# Designing a minibinder for a YbaK domain

The target is a YbaK/aminoacyl-tRNA synthetase-associated domain-containing protein.

Target sequence: METESTYDKLIDFLDSRGAQYRLIDHPPEGRTEIVSPMRGNDVSEAAKCIVVMVKIGKKVTKYVLAVVPGDAKVDLNGIKSLFGGTYVSFATPEIAERLAGSVAGTILPFSFHPDLELIVDPSLLEKEEIYFNAARLDRSMALRTKDYLTLTDPRTEPIAATG

Starting binder: MAETPEERRRRERRERIIRRVERRLRRRGGAAGSAAIRRRLEEYMERLLDFSLAAEDFDDDDLESIAYAWLLAR

Predicted structure:
Amino acid sequence: METESTYDKLIDFLDSRGAQYRLIDHPPEGRTEIVSPMRGNDVSEAAKCIVVMVKIGKKVTKYVLAVVPGDAKVDLNGIKSLFGGTYVSFATPEIAERLAGSVAGTILPFSFHPDLELIVDPSLLEKEEIYFNAARLDRSMALRTKDYLTLTDPRTEPIAATG
Amino acid sequence: MAETPEERRRRERRERIIRRVERRLRRRGGAAGSAAIRRRLEEYMERLLDFSLAAEDFDDDDLESIAYAWLLAR
């Protein structure tokens, strides 16, 4: 079975739904603080996307695509509490890449995997546009926040921590 | 030319985490500290540090936990 790249899945998904977005080419870079000036956005407008693993008791493992503003950190304990979890950590590179379909620094604020639950911090949704690497190190996207919400209807929870 | 401050901080961080993983292996009672295990851990830490740069959220406890779990899973 031929596999569509995660970038192609994103573009097909957006185009099929008539979403409006801008593509931004830049030198390869996935670090939010470094790429934001290359894209012309404030770091707080960047969607930082990280895969988190939560164990609930001894039998259940949950994977979360945590999306927070680029100037915030993921509140791991907050995520653990949301699920009544017994253990929380960032997913390994191997798991994160498999579930997200792209490498770190290029992980989308969209989940196309049934085992990966999207959760977005509400402070990011206060921005008019959000910016992120579009499953590529050398290409980013600017997407209207209202379109993002319509497209994903995400679970929203206070999962960002400052400093 | 000498190591930059950034290169020094990365190297020191890697060594610190490796020592913590090795100590954790020793407490488990295994054959921790073999040169082969150390070399594999050093190689994985480079991948893990590269992986963590883009996220910018990974602290030393997070990296230790990931590396330790990786070693046990092999």
């Amino acid at each position: 079975m031929e596999t569509e790249s995660t970038y192609d899945k994103l573009i097909d998904f957006l185009d099929s739904r008539g979403a409006q977005y801008r593509l931004i080419d830049h030198p390869p870079e996935g670090r939010t603080e470094i790429v934001s000036p290359m894209r012309g956005n404030d770091v707080s407008e960047a969607a930082k996307c990280i895969v988190v693993m939560v164990k609930i008791g001894k039998k259940v493992t949950k994977y979360v695509l945590a999306v927070v503003p680029g100037d915030a950190k993921v509140d791991l304990n907050g995520i653990k509490s949301l699920f009544g979890g017994t253990y929380v950590s960032f997913a390994t590179p191997e798991i994160a890449e498999r579930l997200a379909g792209s490498v770190a620094g290029t992980i989308l604020p969209f989940s196309f995997h049934p085992d990966l639950e999207l959760i977005v911090d509400p402070s990011l949704l206060e921005k008019e546009e959000i910016y992120f690497n579009a499953a590529r190190l050398d290409r980013s996207m600017a997407l209207r926040t209202k379109d993002y919400l319509t497209l994903t209807d995400p679970r929203t929870e206070p999962i960002a921590a400052t400093g | 030319m000498a190591e930059t401050p950034e290169e020094r901080r990365r190297r020191e961080r890697r060594e610190r985490i490796i020592r913590r993983v090795e100590r954790r292996l020793r407490r488990r009672g295994g054959a921790a500290g073999s040169a082969a295990i150390r070399r594999r851990l050093e190689e994985y830490m480079e991948r893990l540090l590269d992986f963590s740069l883009a996220a910018e959220d990974f602290d030393d406890d997070d990296l230790e936990s990931i590396a330790y779990a990786w070693l046990l899973a092999r």

All structures and binding effects here are computed rather than measured, and may be mistaken.

## Helix 2 and the loop after it

Would Y44R, A54D and D62G together disrupt binding? Yes, predicted binding falls. In the starting binder, Y44 hydrogen-bonds to the target's E94, while A54 and D62 rest against its A104 and F90. The variant cannot be placed reliably, so the cause is unclear. The start remains the baseline, the best design so far.

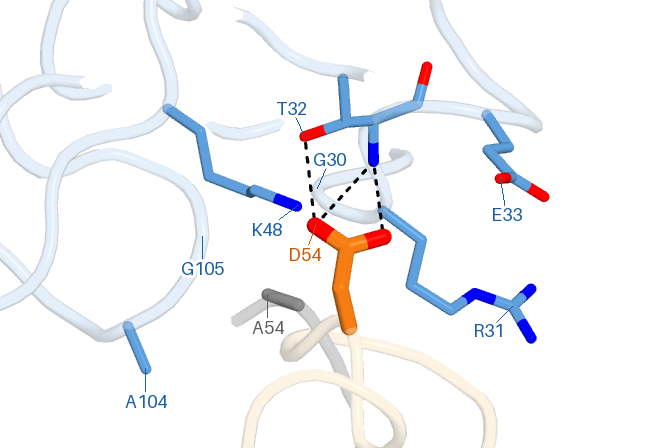
A54D near the target's G30, R31, A104 and G105, with the old side chain gray, the new one orange and target residues blue. The close-ups each come from a single predicted structure, whose polar contacts are dashed; a bond that most other predictions lack is treated as absent in the text.

Is A55N an upgrade or a downgrade? A predicted upgrade, and the new baseline. The binder's alanine lies against the target's I50, which asparagine only grazes. The binder's D57 loses its salt bridge to target K48, but its E56 no longer sits near target E33. Relief of that repulsion may explain the gain.

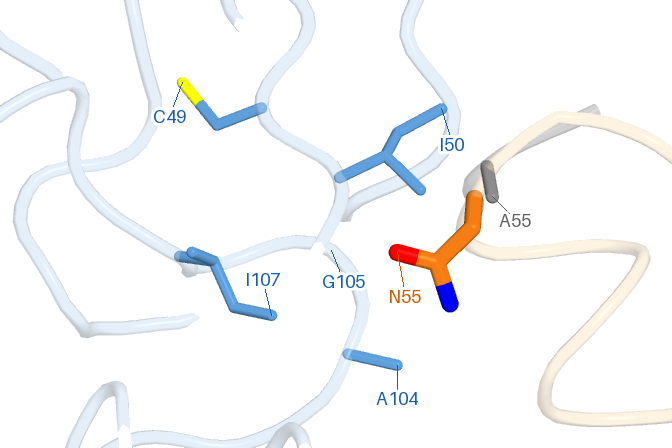
A55N beside the target's C49, I50 and A104.

Would Y44F, F51Y and A54M be expected to raise or lower binding? They are predicted to raise it greatly, and all three join the baseline. F44 trades a hydrogen bond to the target's E94 for contact with P93, and Y51 keeps the ring's place against target P93, A96 and A104. M54 reaches beyond A104 to the target's G30, R31 and G105. Broader packing plausibly outweighs the polar losses, which include binder R47's salt bridge to E94, though this step cannot apportion credit.

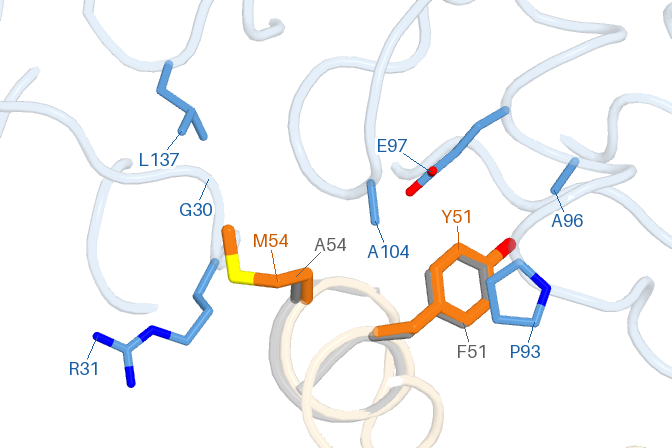
F51Y and A54M among the target's G30, R31, P93, A96 and A104.

Does E56R disrupt association with the target? Yes, severely in the model, so it is dropped. In the baseline, this loop glutamate pairs with the target's K48, lies against I50 and K73, and hydrogen-bonds with K73 and the backbone of V74. Arginine gives all that up to pair with target E33. A site flanked by lysines probably suits a negative charge.

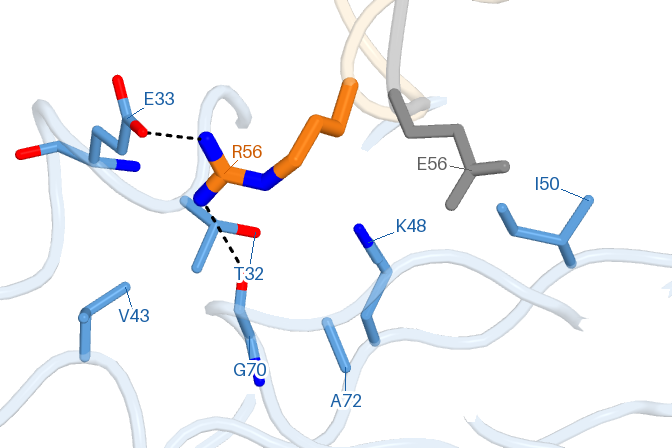
E56R with the target's E33, K48 and I50.

Do M54Q and E56Q strengthen binding? No, predicted binding weakens, and the baseline stands. Q54 gains a hydrogen bond to the backbone of target R31 but loses G105. Q56 keeps glutamate's packing and its bond to target V74, yet cannot form the K48 salt bridge. Similar shape seems insufficient, though either substitution could be responsible.

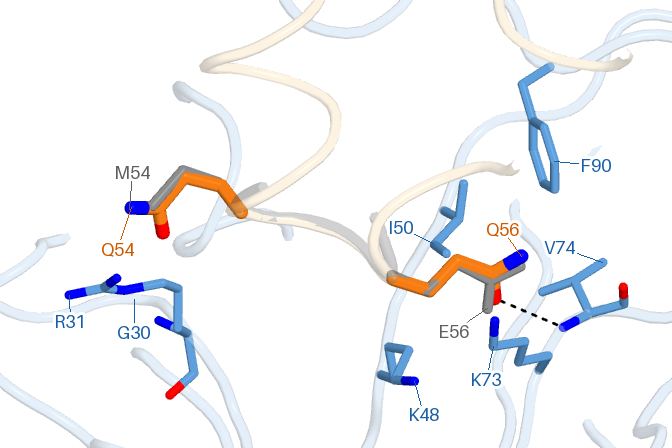
M54Q and E56Q near the target's G30, R31, K48, K73 and V74.

## Around the target's P93 and F90

Would D50E and Y51R disrupt binding? Yes, the predicted loss is large, and neither is kept. Binder position 50 makes no lasting contact with either side chain. R51 forms a salt bridge with the target's E97 but leaves A96 and A104. The binder shifts, pulling M54 away from target G30, R31 and A104. The new charge pair appears a poor exchange for the ring's packing.

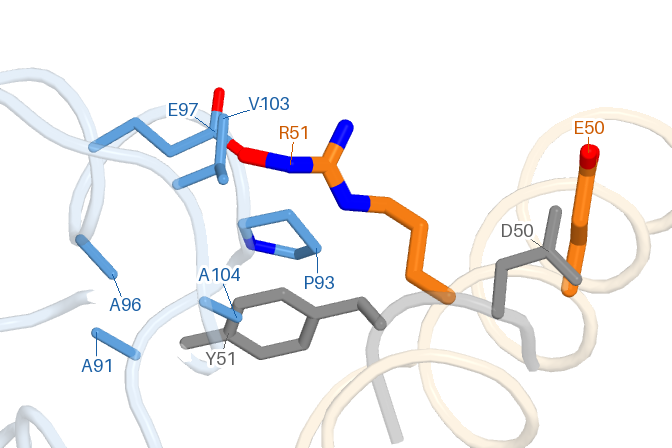
D50E and Y51R with the target's P93, A96, E97 and A104.

Is Y51L an upgrade or a downgrade? A steep predicted downgrade, so tyrosine stays. Its ring covers the target's P93, A96 and A104, whereas the leucine variant finds no dependable binding position. Hydrophobicity alone seems inadequate here, perhaps because leucine lacks the ring's reach and flat face.

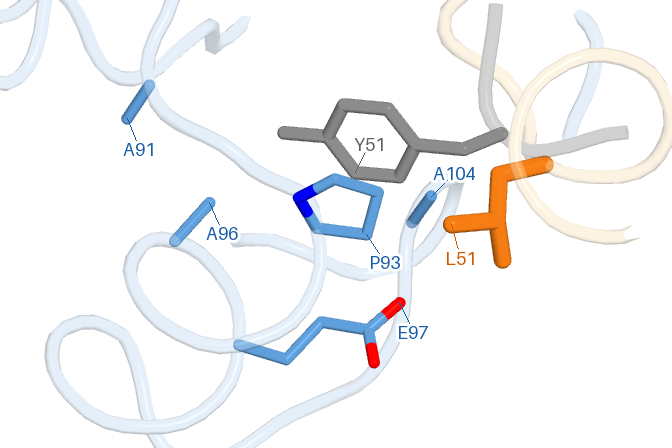
Y51L, overlaid on the earlier design's pose, near the target's P93, A96 and A104.

Relative to the baseline, would L48W, L53D and F58L be expected to raise or lower binding? They are predicted to lower it sharply, so they are discarded. W48 adds the target's T92 to its P93 contact, and binder position 53 still only brushes R31. L58 keeps target F90 but loses I50. The binder moves, and its E56 no longer pairs with target K48. Either added bulk at 48 or lost bulk at 58 might unsettle the fit.

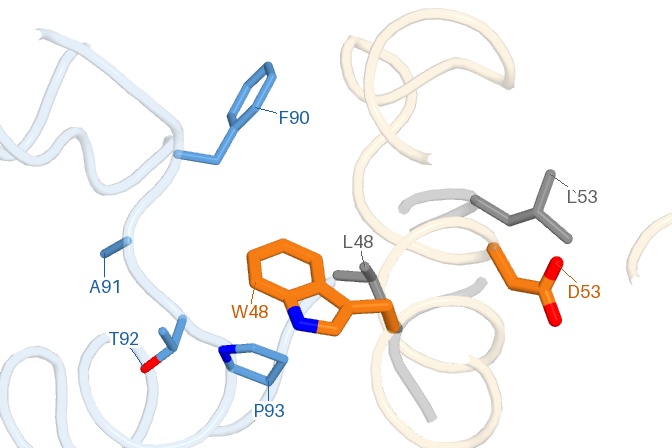
L48W and L53D with the target's F90, T92 and P93.

Do R47E, F58L and R74N disrupt association? Yes, strongly by prediction, and the baseline is unchanged. The binder's R47 and R74 pair with the target's E97 and E94, and its F58 touches I50 and F90. No trustworthy complex emerges for the variant. Removing both positive charges and setting a glutamate near that acidic helix could hurt, as could losing the ring.

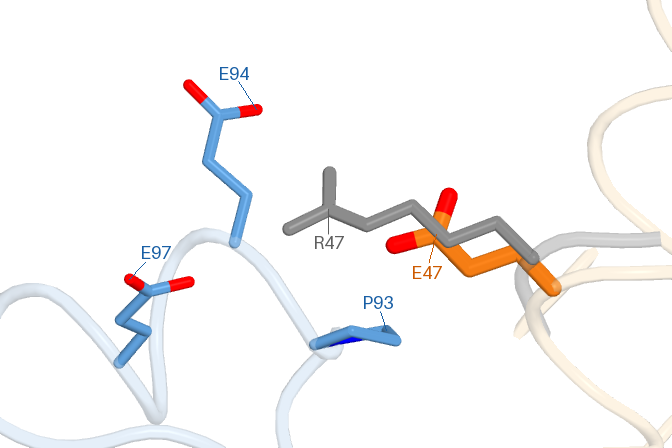
R47E near the target's P93, E94 and E97.

## Helix 3 and the neighbouring loop

Do S65D and A69I strengthen binding? Yes, predicted binding improves, and both enter the baseline. The binder's S65 only skims the target, and A69 has no stable contact. Now D65 hydrogen-bonds to target Y87, while I69 nestles against M53 and Y87. The binder's R24, in helix 1, also bonds to Y87. Together the substitutions seem to extend the interface across the target's strands.

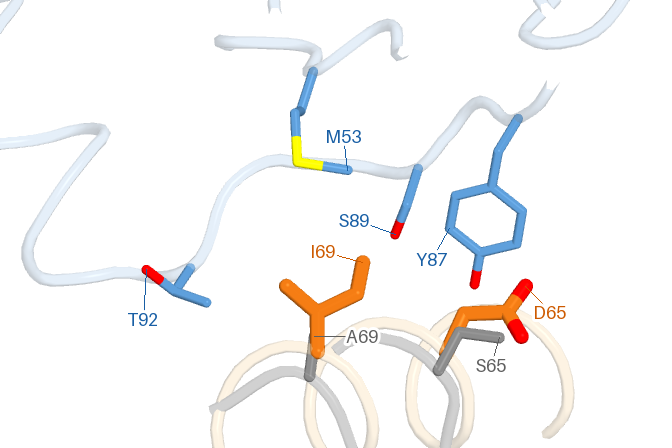
S65D and A69I beside the target's M53, Y87 and S89.

Would Y51M, D57G and D62E disrupt binding? Yes, heavily in the prediction, so all are rejected. M51 touches the target's T92, P93 and A104 but misses A96. G57 gains a backbone hydrogen bond to target K73, and E62 stays on F90. Meanwhile, the binder's E56 slips off I50 and K73, and its R24 releases Y87. The missing ring or a more flexible loop may be responsible.

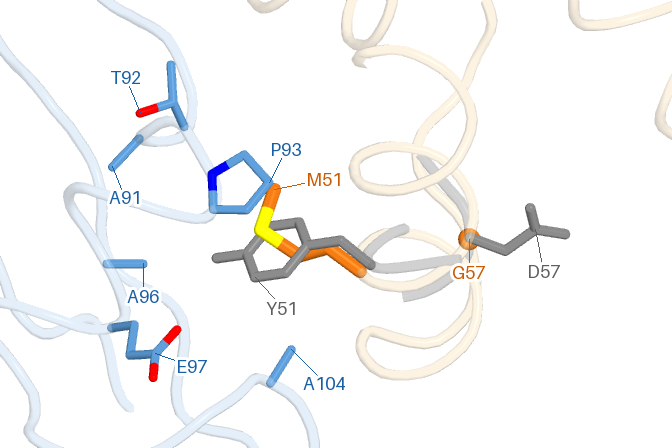
Y51M and D57G with the target's T92, P93, A96 and A104.

Is the variant with F58L and D65N an upgrade or a downgrade? A large predicted downgrade, and it is set aside. L58 again holds the target's F90 without I50, and N65 loses the hydrogen bond to Y87. The binder's E56 also loses its salt bridge to target K48. Phenylalanine may brace this loop, although F58L is never tested alone.

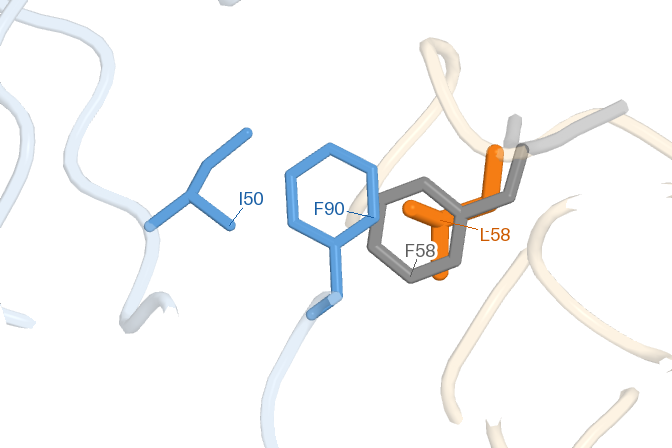
F58L beside the target's I50 and F90.

## Along helix 2 and its loop

Would M54V be expected to raise or lower binding? It is predicted to lower it substantially, so methionine stays. Valine reaches only the target's A104, abandoning G30, R31 and G105. Nearby, binder N55 loses target I50, and E56 stops pressing against K48. This lone substitution suggests that spanning both target loops takes a long side chain.

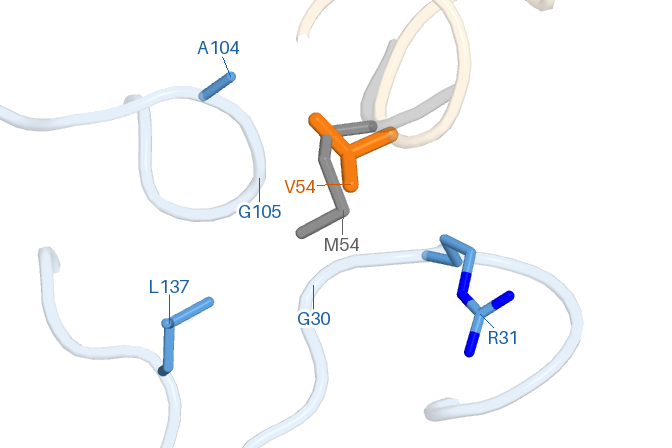
M54V among the target's G30, R31, A104 and G105.

Do F44Y, L53A and F58M disrupt association? Yes, it is modelled as weaker, and the baseline holds. Y44 leaves the target's P93 to hydrogen-bond with E94, while binder position 53 remains marginal. M58, like leucine, touches target F90 but not I50. The binder's D57 takes over the K48 salt bridge from E56, but these polar contacts apparently do not repay the lost packing.

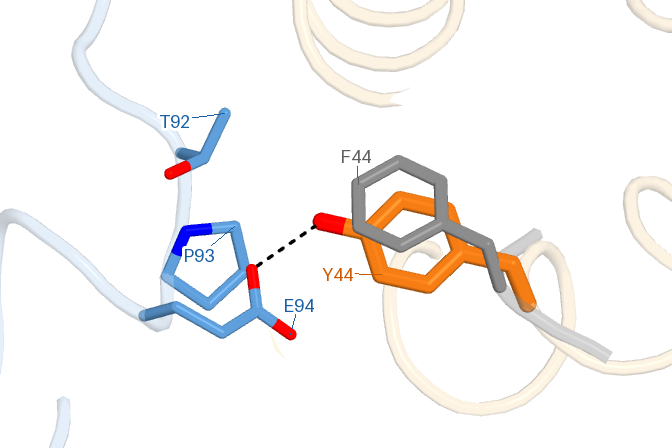
F44Y near the target's T92, P93 and E94.

Do Y51F, M54A and N55A strengthen binding? No, predicted binding is much weaker, and these reversions are dropped. F51 keeps tyrosine's contacts and adds the target's E97. A54 retains only A104, and A55 leaves I50. Target K48 again switches from the binder's E56 to D57. Given the valine result, shortening position 54 is a likely contributor.

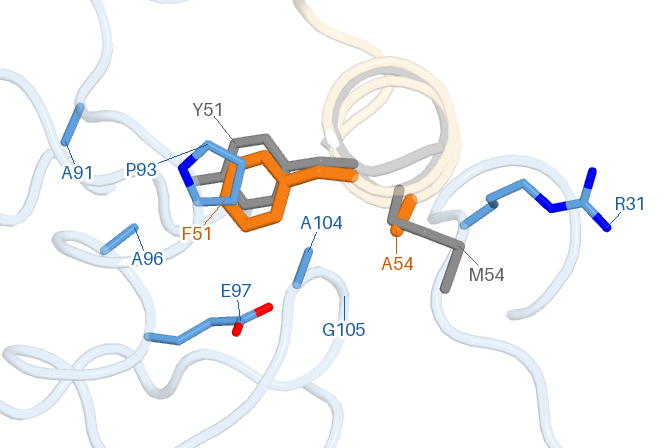
Y51F and M54A with the target's R31, P93, A96, A104 and G105.

Would L48V, M54E and E56P disrupt binding? Yes, the computed loss is severe, so none is retained. With no credible complex to inspect, the reasons are conjecture. Valine shortens a contact with the target's P93, glutamate puts charge where methionine packs, and proline removes both the partner for target K48 and a backbone hydrogen-bond donor.

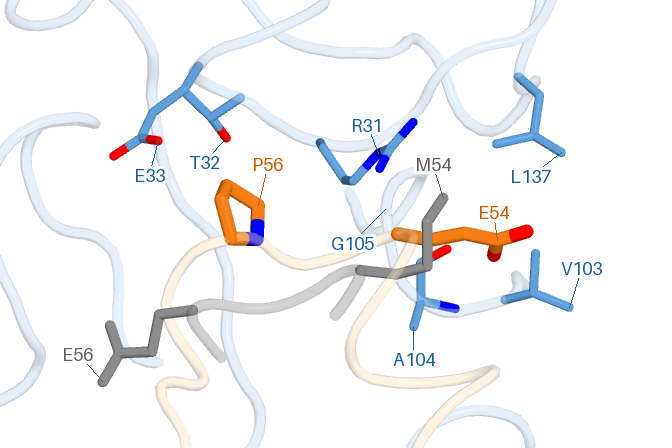
M54E and E56P near the target's R31, E33, A104 and G105.

## The whole interface

The best design carries Y44F, F51Y, A54M, A55N, S65D and A69I, and is predicted to bind far better than the start.

Final binder: MAETPEERRRRERRERIIRRVERRLRRRGGAAGSAAIRRRLEEFMERLLDYSLMNEDFDDDDLEDIAYIWLLAR

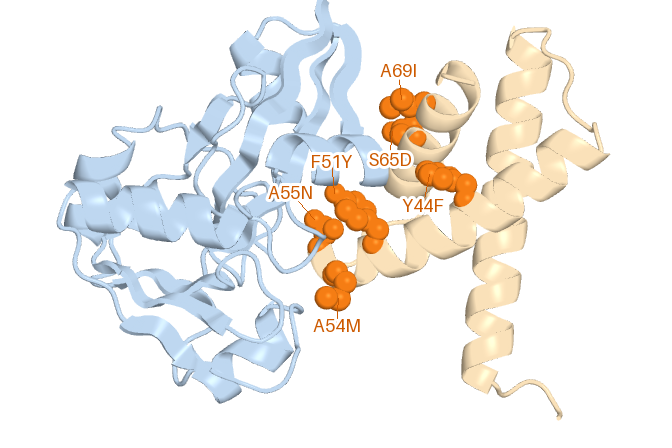
The final complex, with the target pale blue, the binder pale orange and side chains that differ from the start as orange spheres.

The predictions favor an aromatic ring at binder position 51, over the target's P93, A96 and A104, and a long methionine at 54 spanning the G30 and A104 loops. They also favor glutamate at 56, facing target K48 and K73, with asparagine preceding it.

Support for the rest comes from combined substitutions. The binder's F44 and L48 cover target P93, R47 pairs with E97, and F58 spans I50 and F90. In helix 3, an aspartate at 65 and a larger hydrophobic side chain at 69 engage the target's Y87.

The predictions argue against losing the rings at 51 or 58, shortening 54, or making 56 positive. A new salt bridge or hydrogen bond is not expected to rescue a design that gives up this packing.